# Reading the binding surface of a bacterial DUF1844 protein

A phenylalanine is the only aromatic residue in this site on a bacterial DUF1844 domain-containing protein. It lies on a helical surface of leucines, alanines and threonines, bordered by charged side chains and a loop.

Target sequence: MTFTGFILSLATTAAVHFGDIADPNTGEKIEPNLPAAAQMIELIALLQEKTKGNLIEPEERLVDDLLYELRLRYVQAQQGGSRIIHP

Starting minibinder, 93 residues: ALRALIEAILEYMEEIRDREPPEALARKARLLAALVLLIIGSSEEVSDDLKEQIREIATAEDDGDDGEEARRRAYNLFLALMSLLFEVRRELQ

Predicted starting complex, target first:
């Protein structure tokens, strides 16, 4: 298993918890779980810190870019899911 | 940054294409399609038509069959995602 493959598997798990896909093994709709998505993002961030100074440039860029996009998606999910609708 | 992410995913897909059975490739294609939609979802550079085609891969039904034709369909699902990601890369410049 490569570092890229491992990081991508964690990122897909985060994507699942945003409720963006069905369960790949059962095909059943997965209910959004933002705390679990956040936990996966924090895991990727922890791995970035623990591997600091030990990644080649493409691996460093991959982790940076993924964290940016996942965190952006998390903020969007919070705004869409928590707004009180009183016009 | 989005183009670099798409390139990393394509490189990963190329690495596993010859190493994993078609059934596993199809499962990973569905997961990777979902990840791609997450990262390009707010991009105005990628056409809505291309995003919809990727969504069809992400929601593709599991065949459940392990015959030769089912294996061919699974492999073709994986190749279809690769082809779509080449187009995404082209649109992202």
């Amino acid at each position: 298993m490569t570092f890229t493959g491992f990081i991508l598997s964690l990122a897909t798990t985060a994507a699942v918890h945003f409720g963006d896909i069905a369960d790949p093994n059962t095909g059943e709709k997965i209910e959004p779980n933002l705390p679990a998505a956040a936990q996966m993002i924090e895991l990727i961030a922890l791995l970035q810190e623990k591997t600091k100074g030990n990644l080649i440039e493409p691996e460093e860029r991959l982790v940076d870019d993924l964290l940016y996009e996942l965190r952006l998606r998390y903020v969007q999910a919070q705004q869409g899911g928590s707004r009180i609708i009183h016009p | 940054a989005l183009r670099a992410l798409i390139e990393a995913i394509l490189e990963y897909m190329e690495e596993i294409r010859d190493r994993e059975p078609p059934e596993a490739l199809a499962r990973k294609a569905r997961l990777l399609a979902a990840l791609v939609l997450l990262i390009i979802g707010s991009s105005e550079e990628v056409s809505d038509d291309l995003k919809e085609q990727i969504r069809e891969i992400a929601t593709a039904e599991d065949d459940g069959d392990d015959g030769e034709e089912a294996r061919r369909r699974a492999y073709n699902l994986f190749l279809a995602l690769m082809s779509l990601l080449f187009e995404v890369r082209r649109e992202l410049q």

All structures and outcomes described here were computed, and none was confirmed by experiment.

In the starting design, helix 1 of the binder met the target through Leu5, Ile9 and Tyr12, and helix 2 through Leu31, Ala34, Leu35 and Leu38. Each mutant added one replacement to the best design so far and was compared with it.

## The target's loop and the helix before it

The T59E replacement changed a helix 3 threonine that had no lasting contact with the target. Predicted binding was greatly improved, and the replacement was kept. Glu59 lay against target Ile21 and Ala22 and hydrogen-bonded to the Ala22 backbone, suggesting that its greater reach secured the loop. Elsewhere, binder Arg55 gained a hydrogen bond to the backbone of target Asp20, binder Leu35 reached target Leu66, and binder Leu31 left target Pro24.

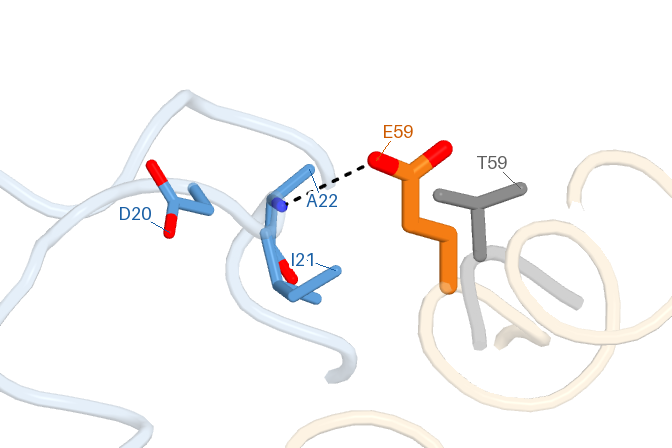
T59E is shown with target Asp20, Ile21 and Ala22, the old side chain in gray, the new one in orange and the target's residues in blue. Each close-up shows one of several predicted models, with close polar atoms joined by dashes; the text goes by what most predictions agree on, which may be fewer bonds.

On helix 2, L31T shortened a leucine that rested on target Thr12. This mutant came out far behind in the prediction. Thr31 still touched Thr12, but a short side chain branched near the backbone may have covered it less well.

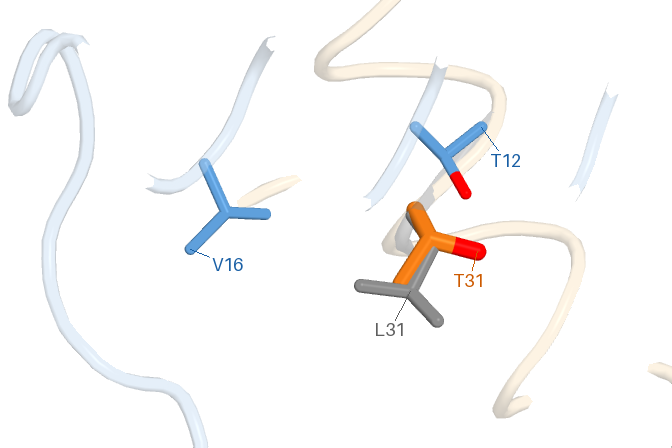
L31T is shown beside target Thr12 and Val16.

The neighboring binder residue, Arg30, leaned on target Pro24 before the R30N replacement. The mutant was predicted to bind much worse. Asn30 kept the proline contact, so the contacts did not explain the loss.

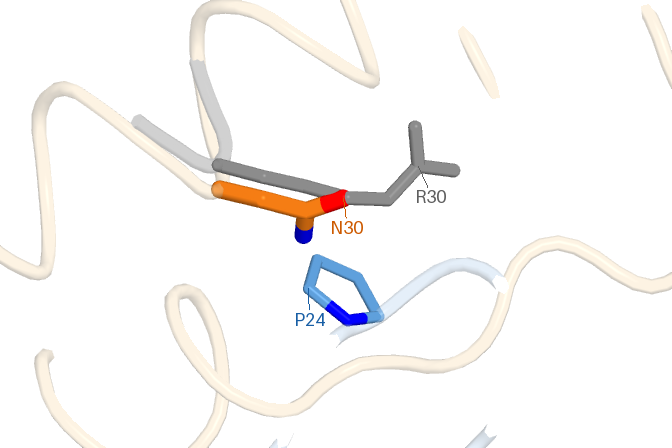
R30N is shown next to target Pro24.

## The acidic patch and the central threonine

A1S added a hydroxyl to the binder's first residue, which had only grazed target Asp65. It was predicted to strengthen binding and was carried forward. Ser1 hydrogen-bonded to Asp65 through its backbone, so serine may have helped by repositioning the chain's end. Binder Ile39 also came against target Glu69.

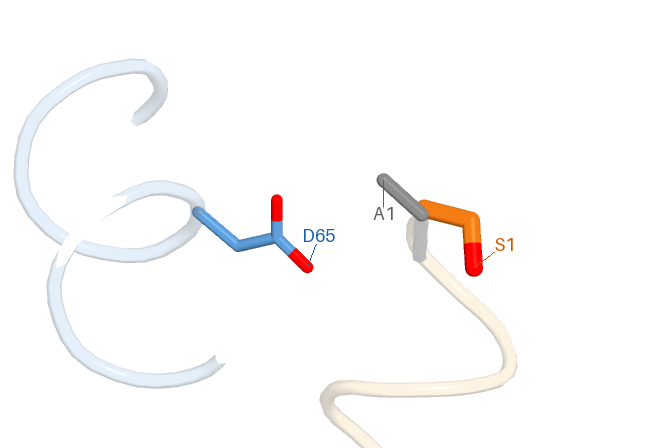
A1S is shown with target Asp65.

L5I moved the branch point of a helix 1 side chain lying on target Asp65 and Leu66. Predicted binding was essentially unchanged, and leucine stayed. Ile5 kept both partners and added target Glu69, while binder Ala8 met target Leu62, and binder Ser42 and the Leu38 backbone hydrogen-bonded to target Arg73. Losses may have offset these gains: binder Leu35 left target Leu66, and binder Leu38 left target Glu69 and Leu70.

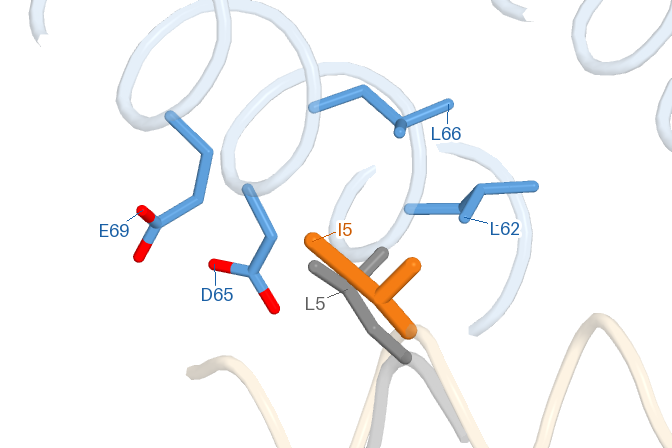
L5I is shown among target Leu62, Asp65, Leu66 and Glu69.

L31R placed a long, charged side chain where binder Leu31 touched target Thr12. The mutant came out about level in the prediction and was not kept. Arg31 hydrogen-bonded to target Thr13 and still covered Thr12, where its hydrocarbon stem probably stood in for leucine.

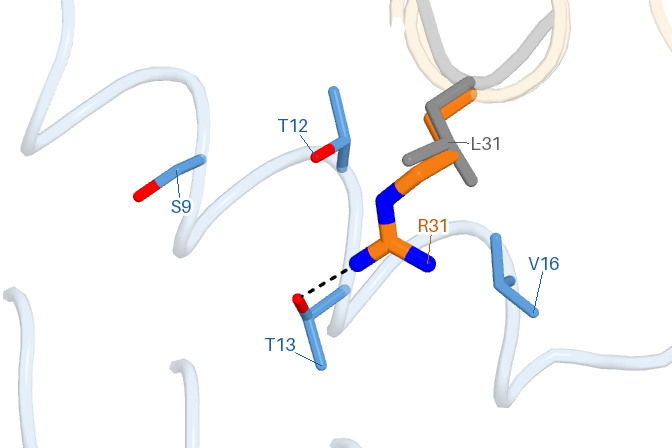
L31R is shown with target Ser9, Thr12, Thr13 and Val16.

## The margins of the site

E15K reversed the charge of a helix 1 residue that brushed target Thr2. Predicted binding was sharply reduced. Lys15 found no stable partner, and binder Arg30 and Ala58 lost their respective contacts with target Pro24 and Ile21. These distant losses suggested that the charge change had shifted the binder's seating.

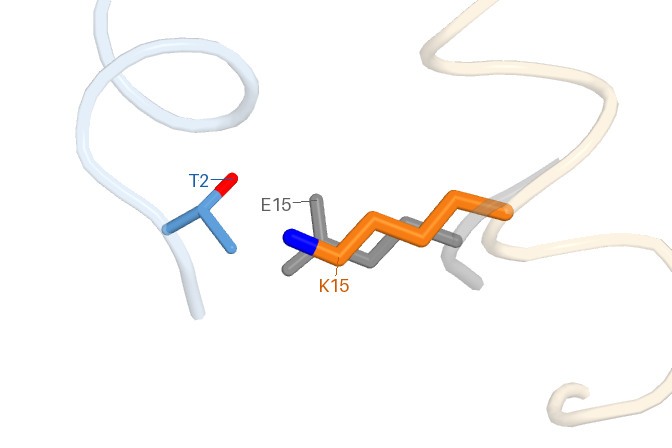
E15K is shown near target Thr2.

On helix 3, A58F put an aromatic ring in place of the methyl group touching target Ile21. The mutant fell far behind in the prediction. It could not be placed reliably on the target, possibly because the ring had no room beside the loop.

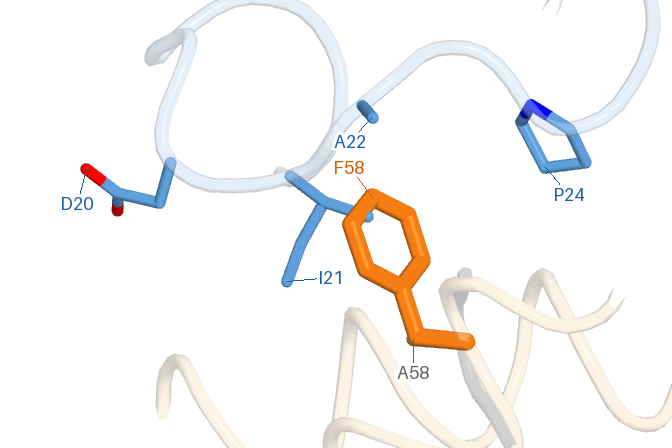
A58F is laid onto the earlier design's pose, with target Asp20, Ile21, Ala22 and Pro24.

L2K introduced a positive charge on helix 1, where leucine had made glancing contact with target Glu69. This mutant was predicted to bind better and became the best design so far. Lys2 lay along Glu69 and formed a salt bridge with it. That pairing apparently outweighed two lost contacts, binder Arg30 with target Pro24 and binder Ile39 with target Glu69.

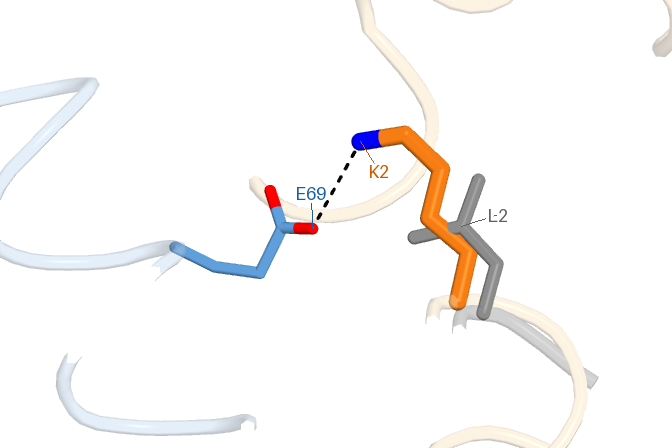
L2K is shown beside target Glu69.

## Along the target's helices

L31F enlarged the binder leucine that sat on target Thr12. Predicted binding was reduced, so leucine remained. Phe31 touched both Thr12 and target Val16, but a rigid ring may have fitted this surface less comfortably than the more flexible leucine or arginine.

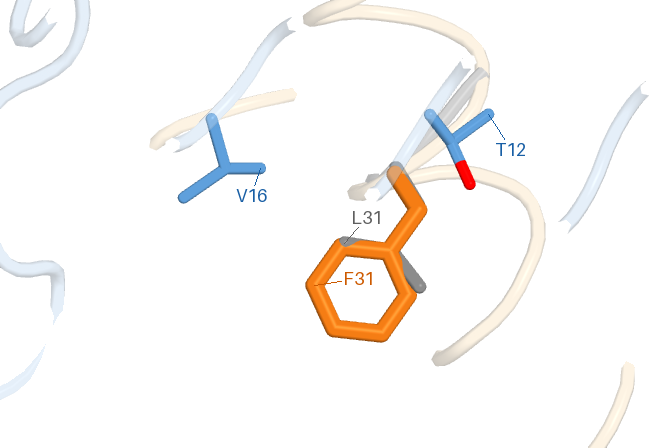
L31F is shown with target Thr12 and Val16.

One position along helix 2, L32F replaced a leucine that skimmed target Leu8 and Thr12. Predicted binding stayed much the same, and the replacement was set aside. Phe32 settled against both residues, so fuller contact here seemed to add little.

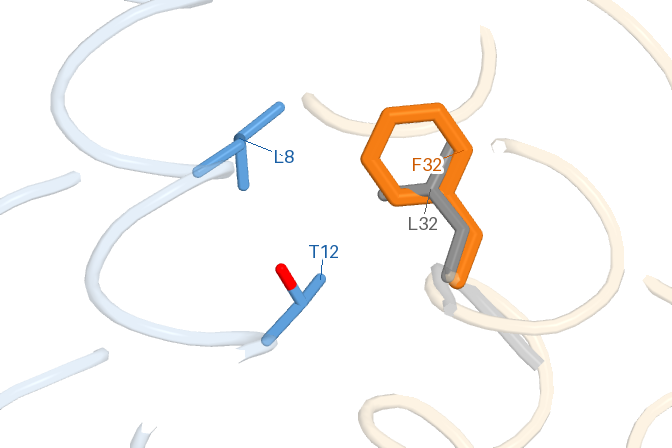
L32F is shown beside target Leu8 and Thr12.

A4I added bulk to a helix 1 alanine at the fringe of target Arg61 and Asp65. The mutant was predicted to bind about equally well, and alanine was retained. Ile4 engaged the pair just as lightly, perhaps because their charged ends offered little to a hydrocarbon.

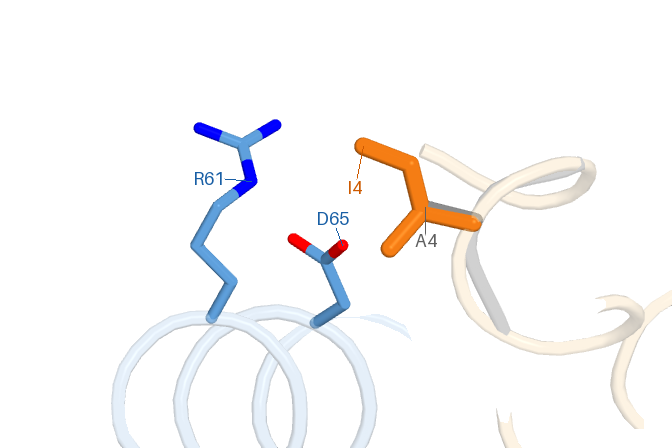
A4I is shown near target Arg61 and Asp65.

## The nonpolar surface and its borders

L38Y changed the helix 2 leucine that nestled among target Ala15, Phe18, Glu69, Leu70 and Arg73. It was predicted to weaken binding severely. No dependable arrangement of the complex emerged, and tyrosine was plausibly too large and too polar at its tip for this niche.

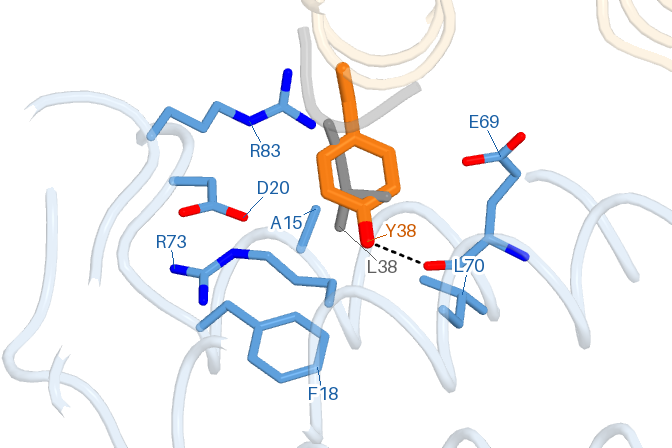
L38Y is shown with target Ala15, Phe18, Asp20, Glu69, Leu70, Arg73 and Arg83.

L5H brought a polar ring to the binder position lying on target Asp65 and Leu66. Predicted binding was greatly reduced, and the binder's placement became uncertain. Since isoleucine had been tolerated, the position probably needed an aliphatic side chain to cover Leu66.

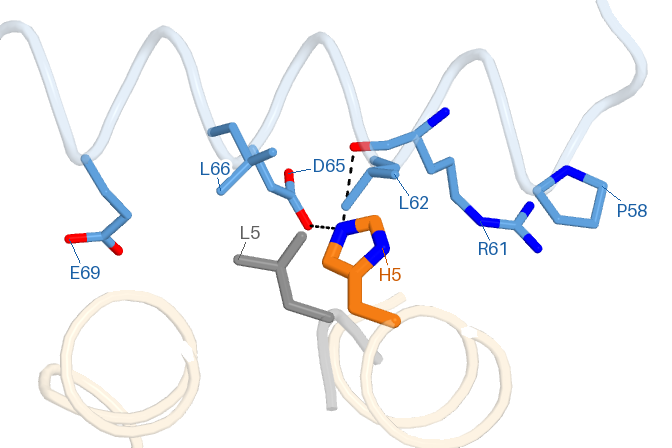
L5H is shown among target Pro58, Arg61, Leu62, Asp65, Leu66 and Glu69.

Y12F removed the hydroxyl from the helix 1 tyrosine, which by then spanned target Thr4, Gly5 and Leu8. The mutant was predicted to bind far worse. Phe12 kept Gly5 and Leu8 but lost Thr4, and binder Lys2 no longer lay against target Glu69. The hydroxyl may have helped seat the helix, although no hydrogen bond was seen for it.

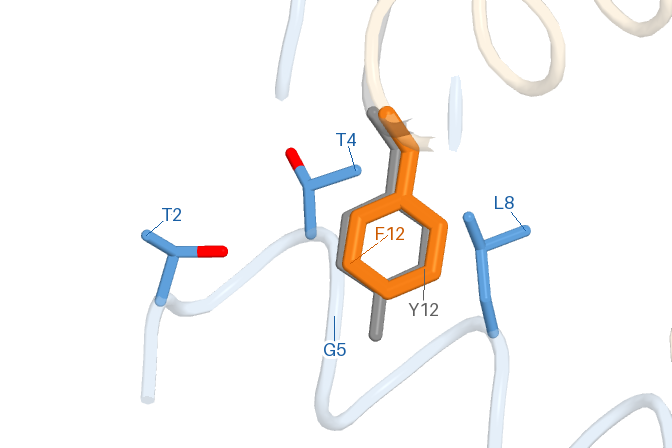
Y12F is shown with target Thr2, Thr4, Gly5 and Leu8.

I39K put a positive charge on helix 2, where isoleucine made only faint contact with target Glu69. This mutant came out far behind in the prediction, with no trustworthy bound position. The cause was unclear, but proximity to Glu69 was evidently not enough to make a lysine useful.

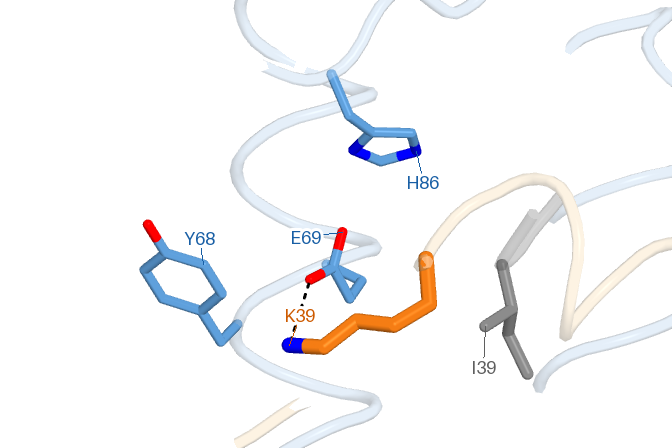
I39K is shown near target Tyr68, Glu69 and His86.

## Helix 3 against the loop

E59L replaced the binder glutamate that rested on target Ile21 and Ala22 and hydrogen-bonded to the Ala22 backbone. Predicted binding was reduced, and glutamate stayed. Leu59 touched both residues but could not form the hydrogen bond. Binder Arg55 also lost its bond to target Asp20, and binder Ala58 left target Ile21, suggesting that glutamate had steadied this whole group.

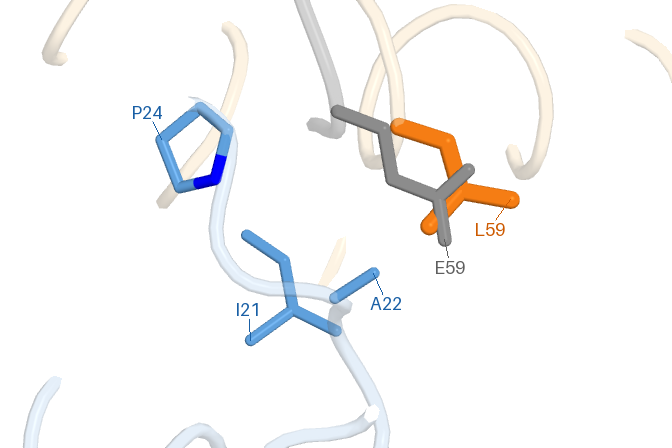
E59L is shown beside target Ile21, Ala22 and Pro24.

## The interface as a whole

The best design overall combined A1S, L2K and T59E. It was predicted to bind far better than the starting design, and its interface was modelled with confidence.

Final sequence: SKRALIEAILEYMEEIRDREPPEALARKARLLAALVLLIIGSSEEVSDDLKEQIREIAEAEDDGDDGEEARRRAYNLFLALMSLLFEVRRELQ

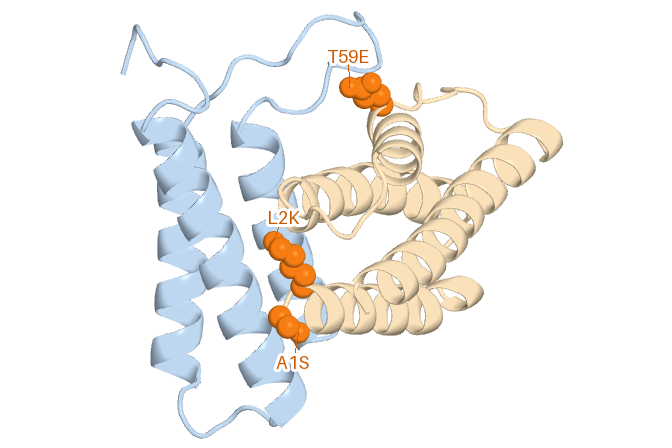
The final complex is shown with the target in pale blue, the binder in pale orange and the side chains changed by A1S, L2K and T59E as orange spheres.

The predictions favored a largely aliphatic center on the binder: Leu5 on target Leu66, Ile9 on target Leu8, Leu31 and Leu35 around target Thr12, and Leu38 beside target Phe18. Binder position 5 also accepted isoleucine and position 31 arginine, whereas position 12 preferred tyrosine with its hydroxyl intact.

Around that center, they favored precisely placed polar groups. Binder Glu59 and Arg55 held the backbone of the target's loop, with a small Ala58 alongside. At the acidic patch, the backbone of binder Ser1 met target Asp65, and binder Lys2 paired with target Glu69.

The predictions argued against aromatic rings at binder positions 5, 31, 38 and 58, lysine at 15 or 39, shorter polar side chains at 30 or 31, and leucine at 59. Extra contact alone did not ensure better predicted binding, and each replacement that was kept brought a new hydrogen bond or salt bridge at the edge of the site.